# Mutating a nanobody against an Azospirillum transcriptional regulator

The starting design was a 117-residue nanobody modelled against a helical patch and adjoining loop of a transcriptional regulator from Azospirillum sp. All structures and binding outcomes here were computed, and none was measured in the lab.

Target sequence, possibly a single domain: MKDEALSMAISKAGGVTRLAEALGITTEAVYQWERCPQRRVLAVVAATGGKVKAYQLRPDLYPAPAPRKRRAPLDTPKQQSAQP

Starting nanobody: QVQLQESGGGLVQAGGSLRLSCKASGITVSKYIMTWYRQAPGKERELVALIDLLGNRATVDSVKGRFTISRDNVQNTVYLEMNNLKPEDTAVYYCNAYSDRRNEEYWGQGTQVTVSS

Backbone model:
């Protein structure tokens, strides 16, 4: 029922109670969400400290970065910067 | 009555810095999600940065590392520190206060930021 990215975001925010407190909403409101509401996406990202991204919560609204075929889609180009 | 008053905008050279202020009256800023939006001519208003009730902050990717939102609960004021400004940052910047529980949303009148190349 609940979206996997939203469930991860709740965990990374420190639980339902802490997420609700951060956003100024009730725990009941968070429990009723099946996926992150459009208006809440960046506030939820903020509550996770950026550990869950907008494109993970609502890929229909936020473009994902281009997929990386050889490693995770991080924005750190560690292979090239590590040569010297 | 609720009032959000932006200030600190102006004309600046590319690479320069500005600090925007949003002074609130009629609400306590720590009880609201405080957000900076901007709108360039001919474009839709876009979110730039926010600070939630617990002080967690987020910025959009286009300003990451350059813009920082902060809140001073004593002065009841929210700030946007803008560094390494680029011509594409040129816009009217708006302060927004939002409370879902109260079903309240307030907007300031905006402050113009113009970044020349």
């Amino acid at each position: 029922m609940k979206d996997e990215a939203l469930s991860m975001a709740i965990s990374k925010a420190g639980g339902v109670t802490r997420l609700a407190e951060a956003l100024g909403i009730t725990t009941e409101a968070v429990y009723q969400w099946e996926r992150c509401p459009q208006r809440r996406v960046l506030a939820v990202v903020a509550a996770t400290g950026g550990k869950v991204k907008a494109y993970q919560l609502r890929p229909d609204l936020y473009p994902a970065p281009a997929p990386r075929k050889r490693r995770a889609p991080l924005d750190t180009p560690k292979q090239q910067s590590a040569q010297p | 009555q609720v009032q959000l008053q932006e200030s600190g905008g102006g004309l600046v050279q590319a690479g320069g810095s500005l600090r925007l202020s949003c002074k609130a009256s009629g609400i306590t800023v720590s009880k609201y999600i405080m957000t900076w939006y901007r709108q360039a001519p001919g474009k839709e208003r876009e979110l730039v940065a926010l600070i939630d009730l617990l002080g967690n902050r987020a910025t959009v990717d286009s300003v990451k590392g350059r813009f920082t939102i902060s809140r001073d609960n004593v002065q009841n004021t929210v700030y946007l520190e803008m560094n390494n400004l680029k011509p594409e940052d040129t816009a009217v910047y708006y302060c927004n206060a939002y409370s879902d529980r109260r079903n309240e949303e307030y907007w300031g009148q905006g402050t113009q930021v113009t970044v020349s190349s």

Numbering is sequential along each chain rather than following an antibody scheme. Target residues are marked as such, and all others are the nanobody's.

CDR2 lay across the target's helices, with D52, L53 and L54 around target A22, and L50, N56 and A58 along target L42, A43, A46 and A47. Framework L47 also met target L42, and I33 of CDR1 rested on target L23. From CDR3, Y98, D100 and R101 reached target R39, R40 and I25. Each variant was made from, and compared with, the best design so far, called the parent.

## L53A

L53 packed against target A22 and G24 and shared a backbone hydrogen bond with the former. With L53A, the modelled complex seemed more loosely bound. No reliable pose emerged. Alanine keeps the backbone groups, so the missing side-chain bulk may have mattered.

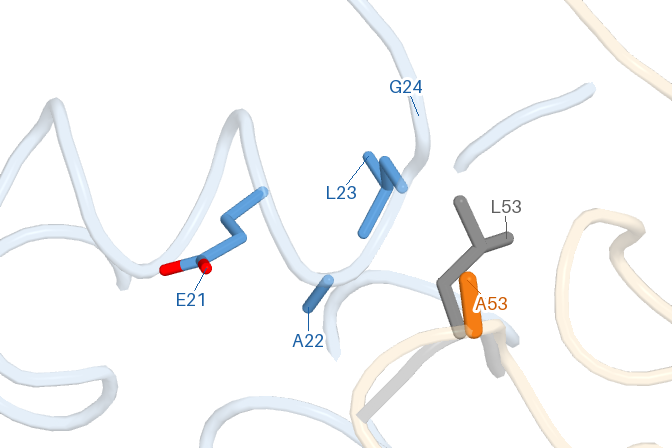
L53A, overlaid on the parent's pose near target A22 and G24, with the old side chain gray, the new one orange and target residues blue. Here and below, any dashes link polar atoms that lie close in one sampled model; a bond that most other predictions lack is treated as absent in the text.

## L50F and R57Y

L50 rested on target L42 and A43, while R57 only grazed target A46. Under these mutations, the interface was predicted to become weaker. The nanobody could not be placed with confidence. A rigid phenyl ring may fit poorly where leucine sat, though R57Y could also have been responsible.

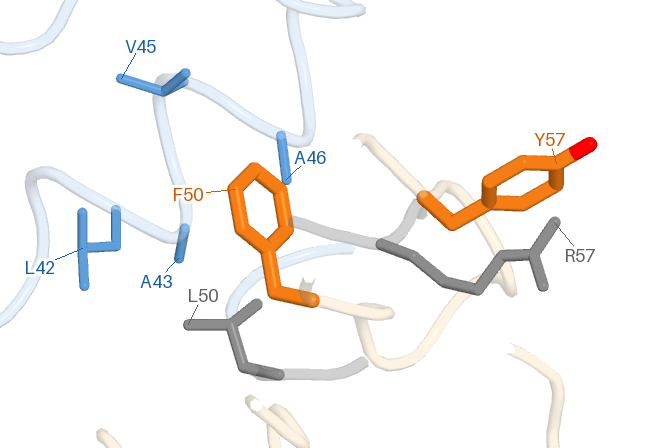
L50F and R57Y beside target L42, A43 and A46.

## D52L and R101K

D52 lay against target A22, and R101 hydrogen-bonded to the backbone of target I25. Together, D52L and R101K favored binding in the prediction, and both were carried forward.

The pose shifted. L52 reached target A43, A46 and A47 as well as A22, and K101 lay along target G24 and I25. N56 gained a hydrogen bond to the backbone of target A46, while L53 stopped packing on target A22. Leucine plausibly suited this alanine-rich surface better than a charge that is costly to bury, but neither mutation was tested alone.

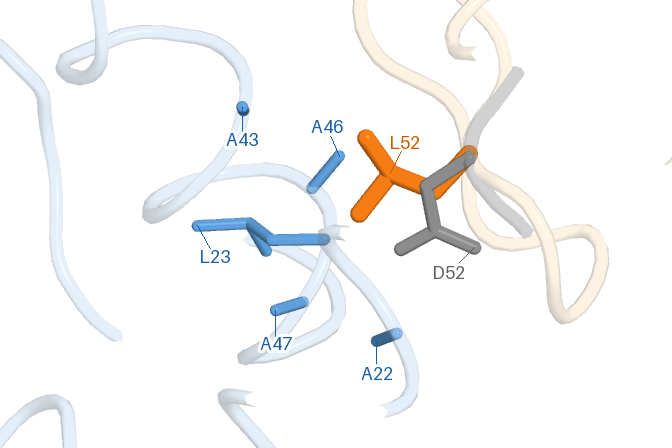
D52L among target A22, L23, A43, A46 and A47.

## I33M and E105Q

I33 packed on target L23, whereas E105 had no lasting contact. This variant ended up with worse predicted binding. M33 left target L23 and merely brushed target A43, and Q105 made no steady contact. K101 gained a backbone hydrogen bond with target G24, but L54 lost target R18. Flexible methionine may have held the hydrophobic contact less well than branched isoleucine.

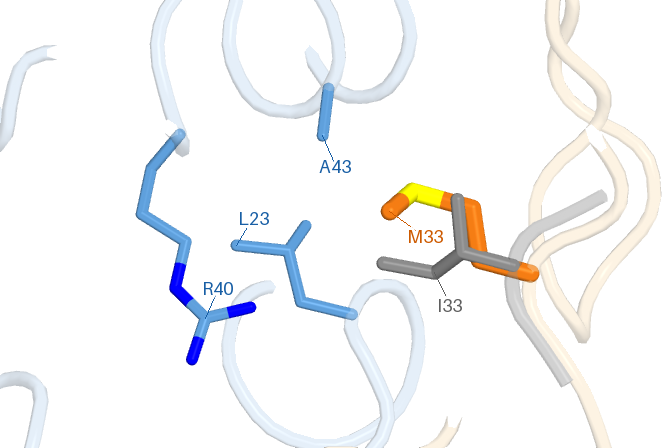
I33M near target L23, R40 and A43.

## Y98I and D100T

Y98 now only skimmed target R39 and R40. D100 packed on target I25 and R40, forming a salt bridge with that arginine. Against the parent, the pair likely lost on binding, according to the model. I98 had no steady contact, and T100 kept the packing but offered only a hydrogen bond in place of the salt bridge. Removing a negative charge beside the arginines was a plausible cost.

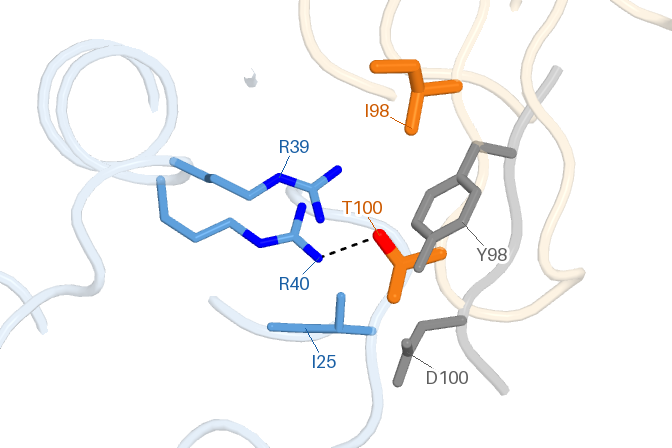
Y98I and D100T with target I25, R39 and R40.

## L53I

L53 touched target G24 and retained its backbone hydrogen bond with target A22. With isoleucine here, affinity was expected to decrease. I53 kept the bond but lost target G24, and a like-charge approach between K64 and target K53 also disappeared. The lost packing may have been the cost in this parent, though the contacts gave no clear explanation.

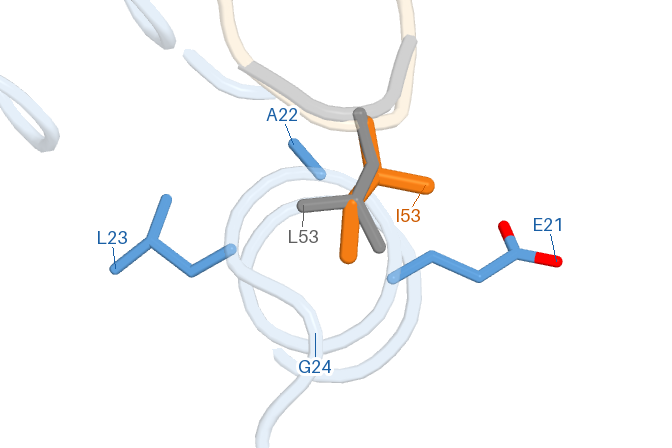
L53I alongside target A22 and G24.

## N56T and D100A

N56 packed on target A46 and A47 and hydrogen-bonded to the former's backbone, while D100 paired with target R40. With N56T and D100A, the predicted complex seemed far more loosely bound. There was no dependable pose to inspect. Alanine cannot form a salt bridge and threonine has less reach than asparagine, so either could have contributed.

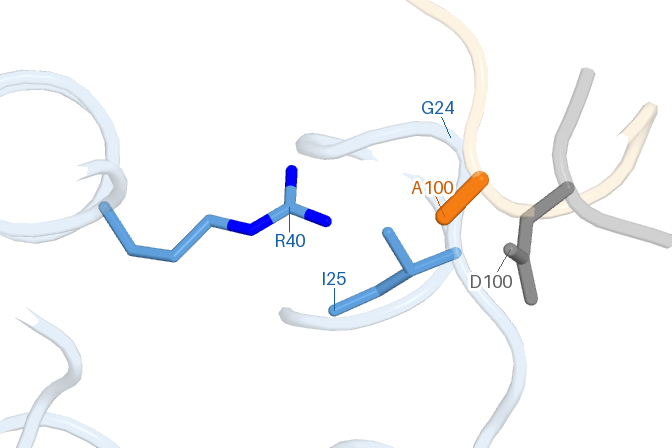
D100A near target I25 and R40.

## L50H and D100T

These mutations replaced the leucine on target L42 and A43 and the aspartate facing target R40. Under them, the computed interface became much weaker, and its pose was uncertain. Putting a polar ring on a hydrophobic patch while removing a salt bridge probably disturbed separate anchors at once.

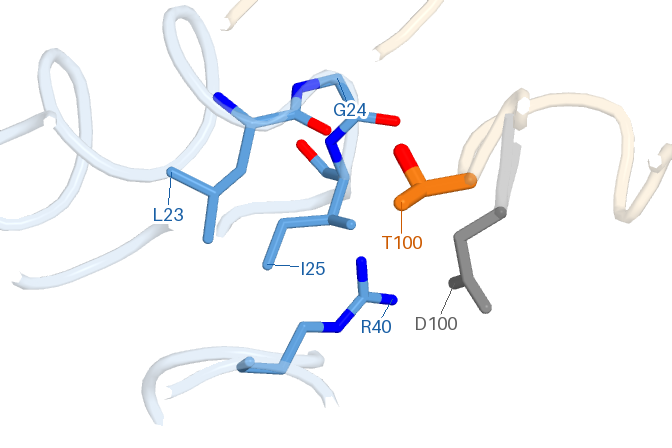
D100T, overlaid on the parent's pose by target I25 and R40.

## S99N

S99, in CDR3, made no consistent contact with the target. S99N was predicted to favor binding and joined the parent.

N99 itself only grazed target G24. However, K101 exchanged its packing on that glycine for a backbone hydrogen bond and reached target T26, while L53 regained its packing on target A22. The benefit was probably indirect, through the way CDR3 settled against the target loop.

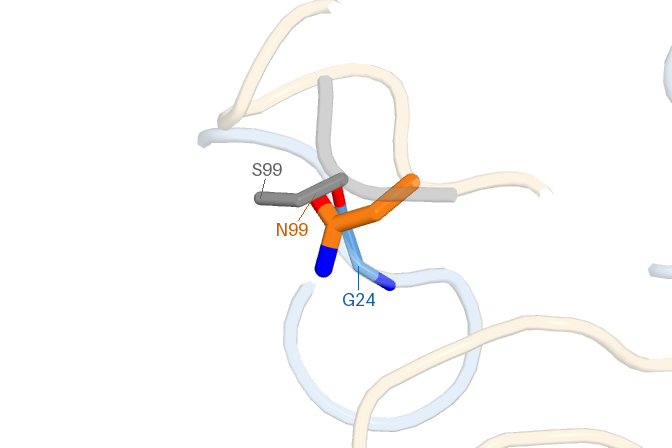
S99N next to target G24.

## L52M and A58I

L52 sat among target A22, A43, A46 and A47, and A58 lay against target L42 and A46. In the prediction, this variant ended up binding far worse. It had no trustworthy pose. A longer chain at 52 or a bulkier one at 58 may have crowded the closely packed helical face.

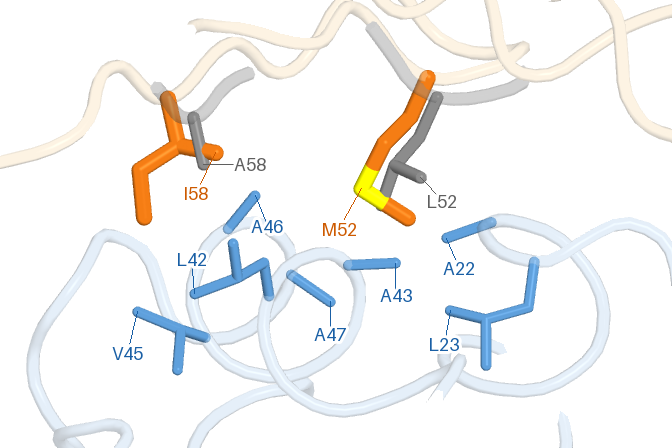
L52M and A58I facing target A22, L42, A43, A46 and A47.

## L54R and T59L

L54 packed on target R18, E21 and A22, and T59 lightly touched target L42. Against the parent, the pair was computed to lose on binding by a wide margin.

R54 formed a salt bridge with target E21 but also approached the like charge of target R18. L59 had no stable contact, and L53 lost both its hydrogen bond and its packing with target A22. The new ion pair apparently could not offset the repulsion and lost packing.

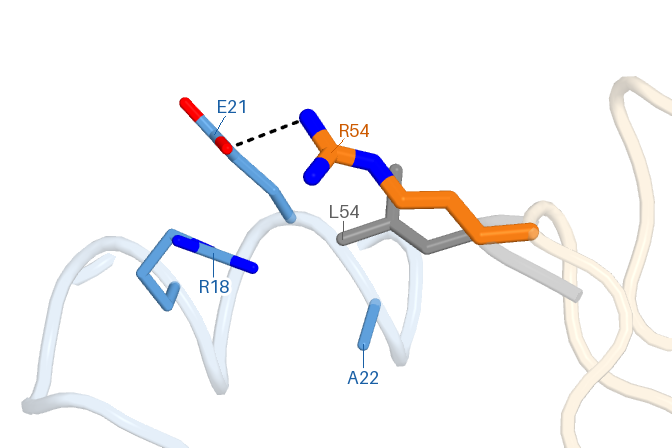
L54R with target R18, E21 and A22.

## N56Q

N56 lay on target A46 and A47, hydrogen-bonded to the backbone of the former. With glutamine in its place, predicted affinity increased greatly, and N56Q was kept.

Q56 packed on the same alanines without the hydrogen bond, and L52 now also touched target L23. The extra methylene may have let CDR2 seat more snugly, which seemed to be worth more than that bond.

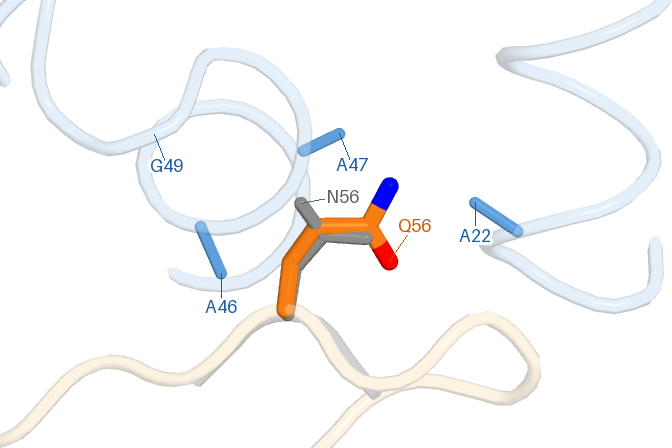
N56Q beside target A46 and A47.

## L54K

L54 still covered target R18, E21 and A22. With L54K, the modelled complex seemed much more loosely bound. K54 scarcely reached target A22 and L52 lost target L23, although Y98 gained packing on target R39. Despite their charges, target R18 and E21 have aliphatic stems, and these likely suited leucine better than a flexible, charged side chain.

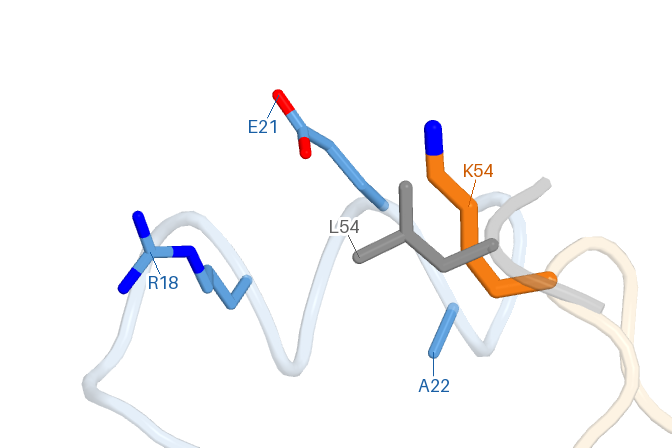
L54K near target R18, E21 and A22.

## L50I and L54K

Here the lysine at 54 was combined with isoleucine in place of L50, which rested on target L42 and A43. Under the pair, the interface was predicted to become far weaker.

I50 preserved the leucine's contacts, but K54 only skimmed target E21. L53 lost its hold on target A22 and L52 lost target L23, while K101 picked up packing on target G24. Since L54K alone had caused a large predicted loss, this said little about L50I.

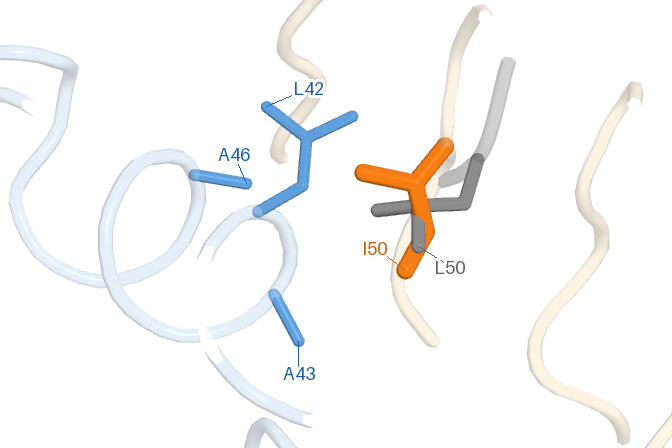
L50I against target L42 and A43.

## L53I and Y98E

L53 packed on target A22 and G24, with its backbone bonded to the former, and Y98 just brushed target R40. Together these mutations favored binding in the model, and both passed into the parent.

E98 formed a salt bridge with target R39, and I53 kept the packing and hydrogen bond with target A22. D100 gave up packing on target I25 and R40 but gained a backbone hydrogen bond with target G24. Another acid beside the arginines was the likelier benefit, as L53I alone had fared worse. That test used an earlier parent, however, so the credit remained uncertain.

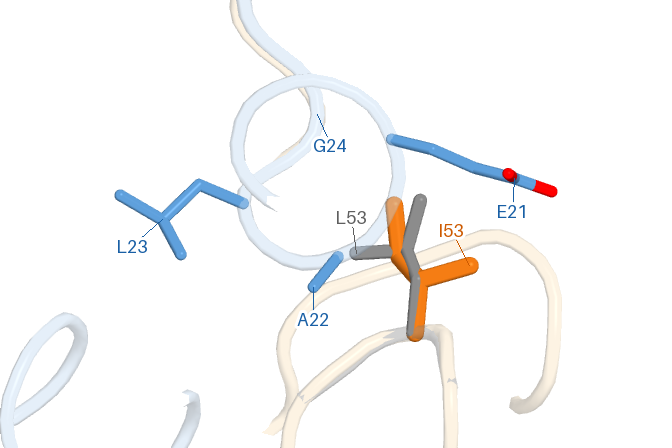
L53I beside target A22 and G24.

## L50G and E98T

L50 covered target L42 and A43, and E98 paired with target R39. This variant ended up with far poorer predicted binding. Neither G50 nor T98 held a contact, L52 lost target L23, and A58 lost target L42. Glycine probably left a gap in the hydrophobic center, while threonine removed a complementary charge.

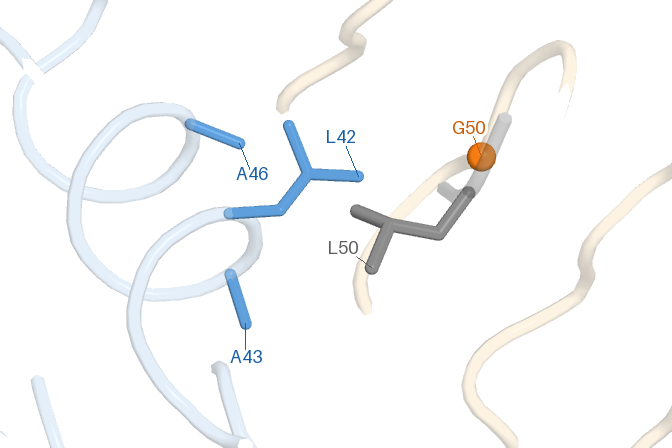
L50G opposite target L42, A43 and A46.

## I33W and L54Q

I33 rested on target L23, and L54 on target R18, E21 and A22. Against the parent, the pair likely lost heavily on predicted binding. The model settled on no convincing pose. Tryptophan may have been too large and glutamine too polar, but their effects could not be separated.

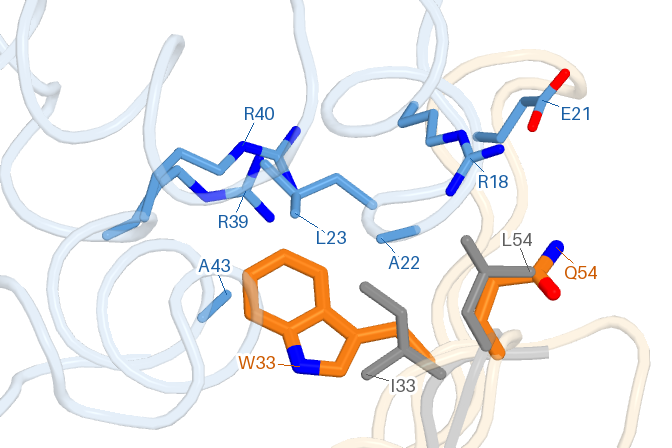
I33W and L54Q with target R18, E21, A22 and L23.

## The final design and what the target favored

The best design carried D52L, L53I, N56Q, Y98E, S99N and R101K. It was predicted to bind far better than the starting nanobody, with a confidently modelled interface.

Final nanobody: QVQLQESGGGLVQAGGSLRLSCKASGITVSKYIMTWYRQAPGKERELVALILILGQRATVDSVKGRFTISRDNVQNTVYLEMNNLKPEDTAVYYCNAENDKRNEEYWGQGTQVTVSS

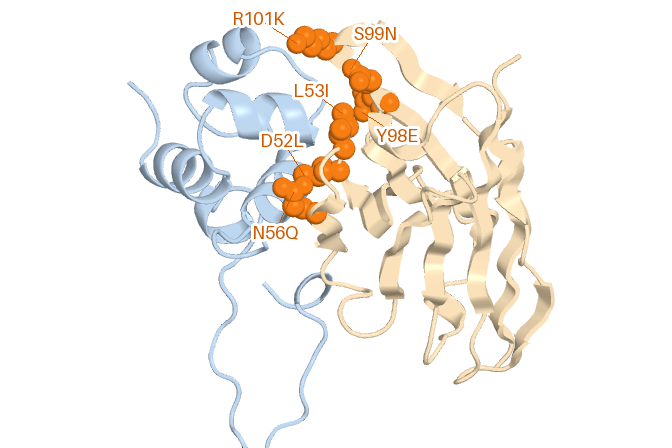
The final complex, with the target pale blue, the nanobody pale orange and side chains that differ from the start as orange spheres.

The predictions favored medium-sized aliphatic side chains across the target's helices: I33 on target L23, L50 on target L42 and A43, L52 amid the target's alanines, and L54 on target R18, E21 and A22. Position 53 supplied a backbone hydrogen bond to target A22, with leucine or isoleucine as its side chain. Glutamine was clearly preferred to asparagine at 56, over target A46 and A47, and the small A58 lay close beside it.

In CDR3, the favored design placed acids at 98 and 100, with E98 paired to target R39 and D100 to both target R39 and R40. The backbones of D100 and K101 bonded to target G24, an arrangement N99 may have helped.

The predictions argued most directly against lysine at 54 and alanine at 53. Paired mutations also suggested avoiding arginine or glutamine at 54, rings or glycine at 50, longer or bulkier residues at 33, 52 and 58, and the loss of either acid facing the target's arginines.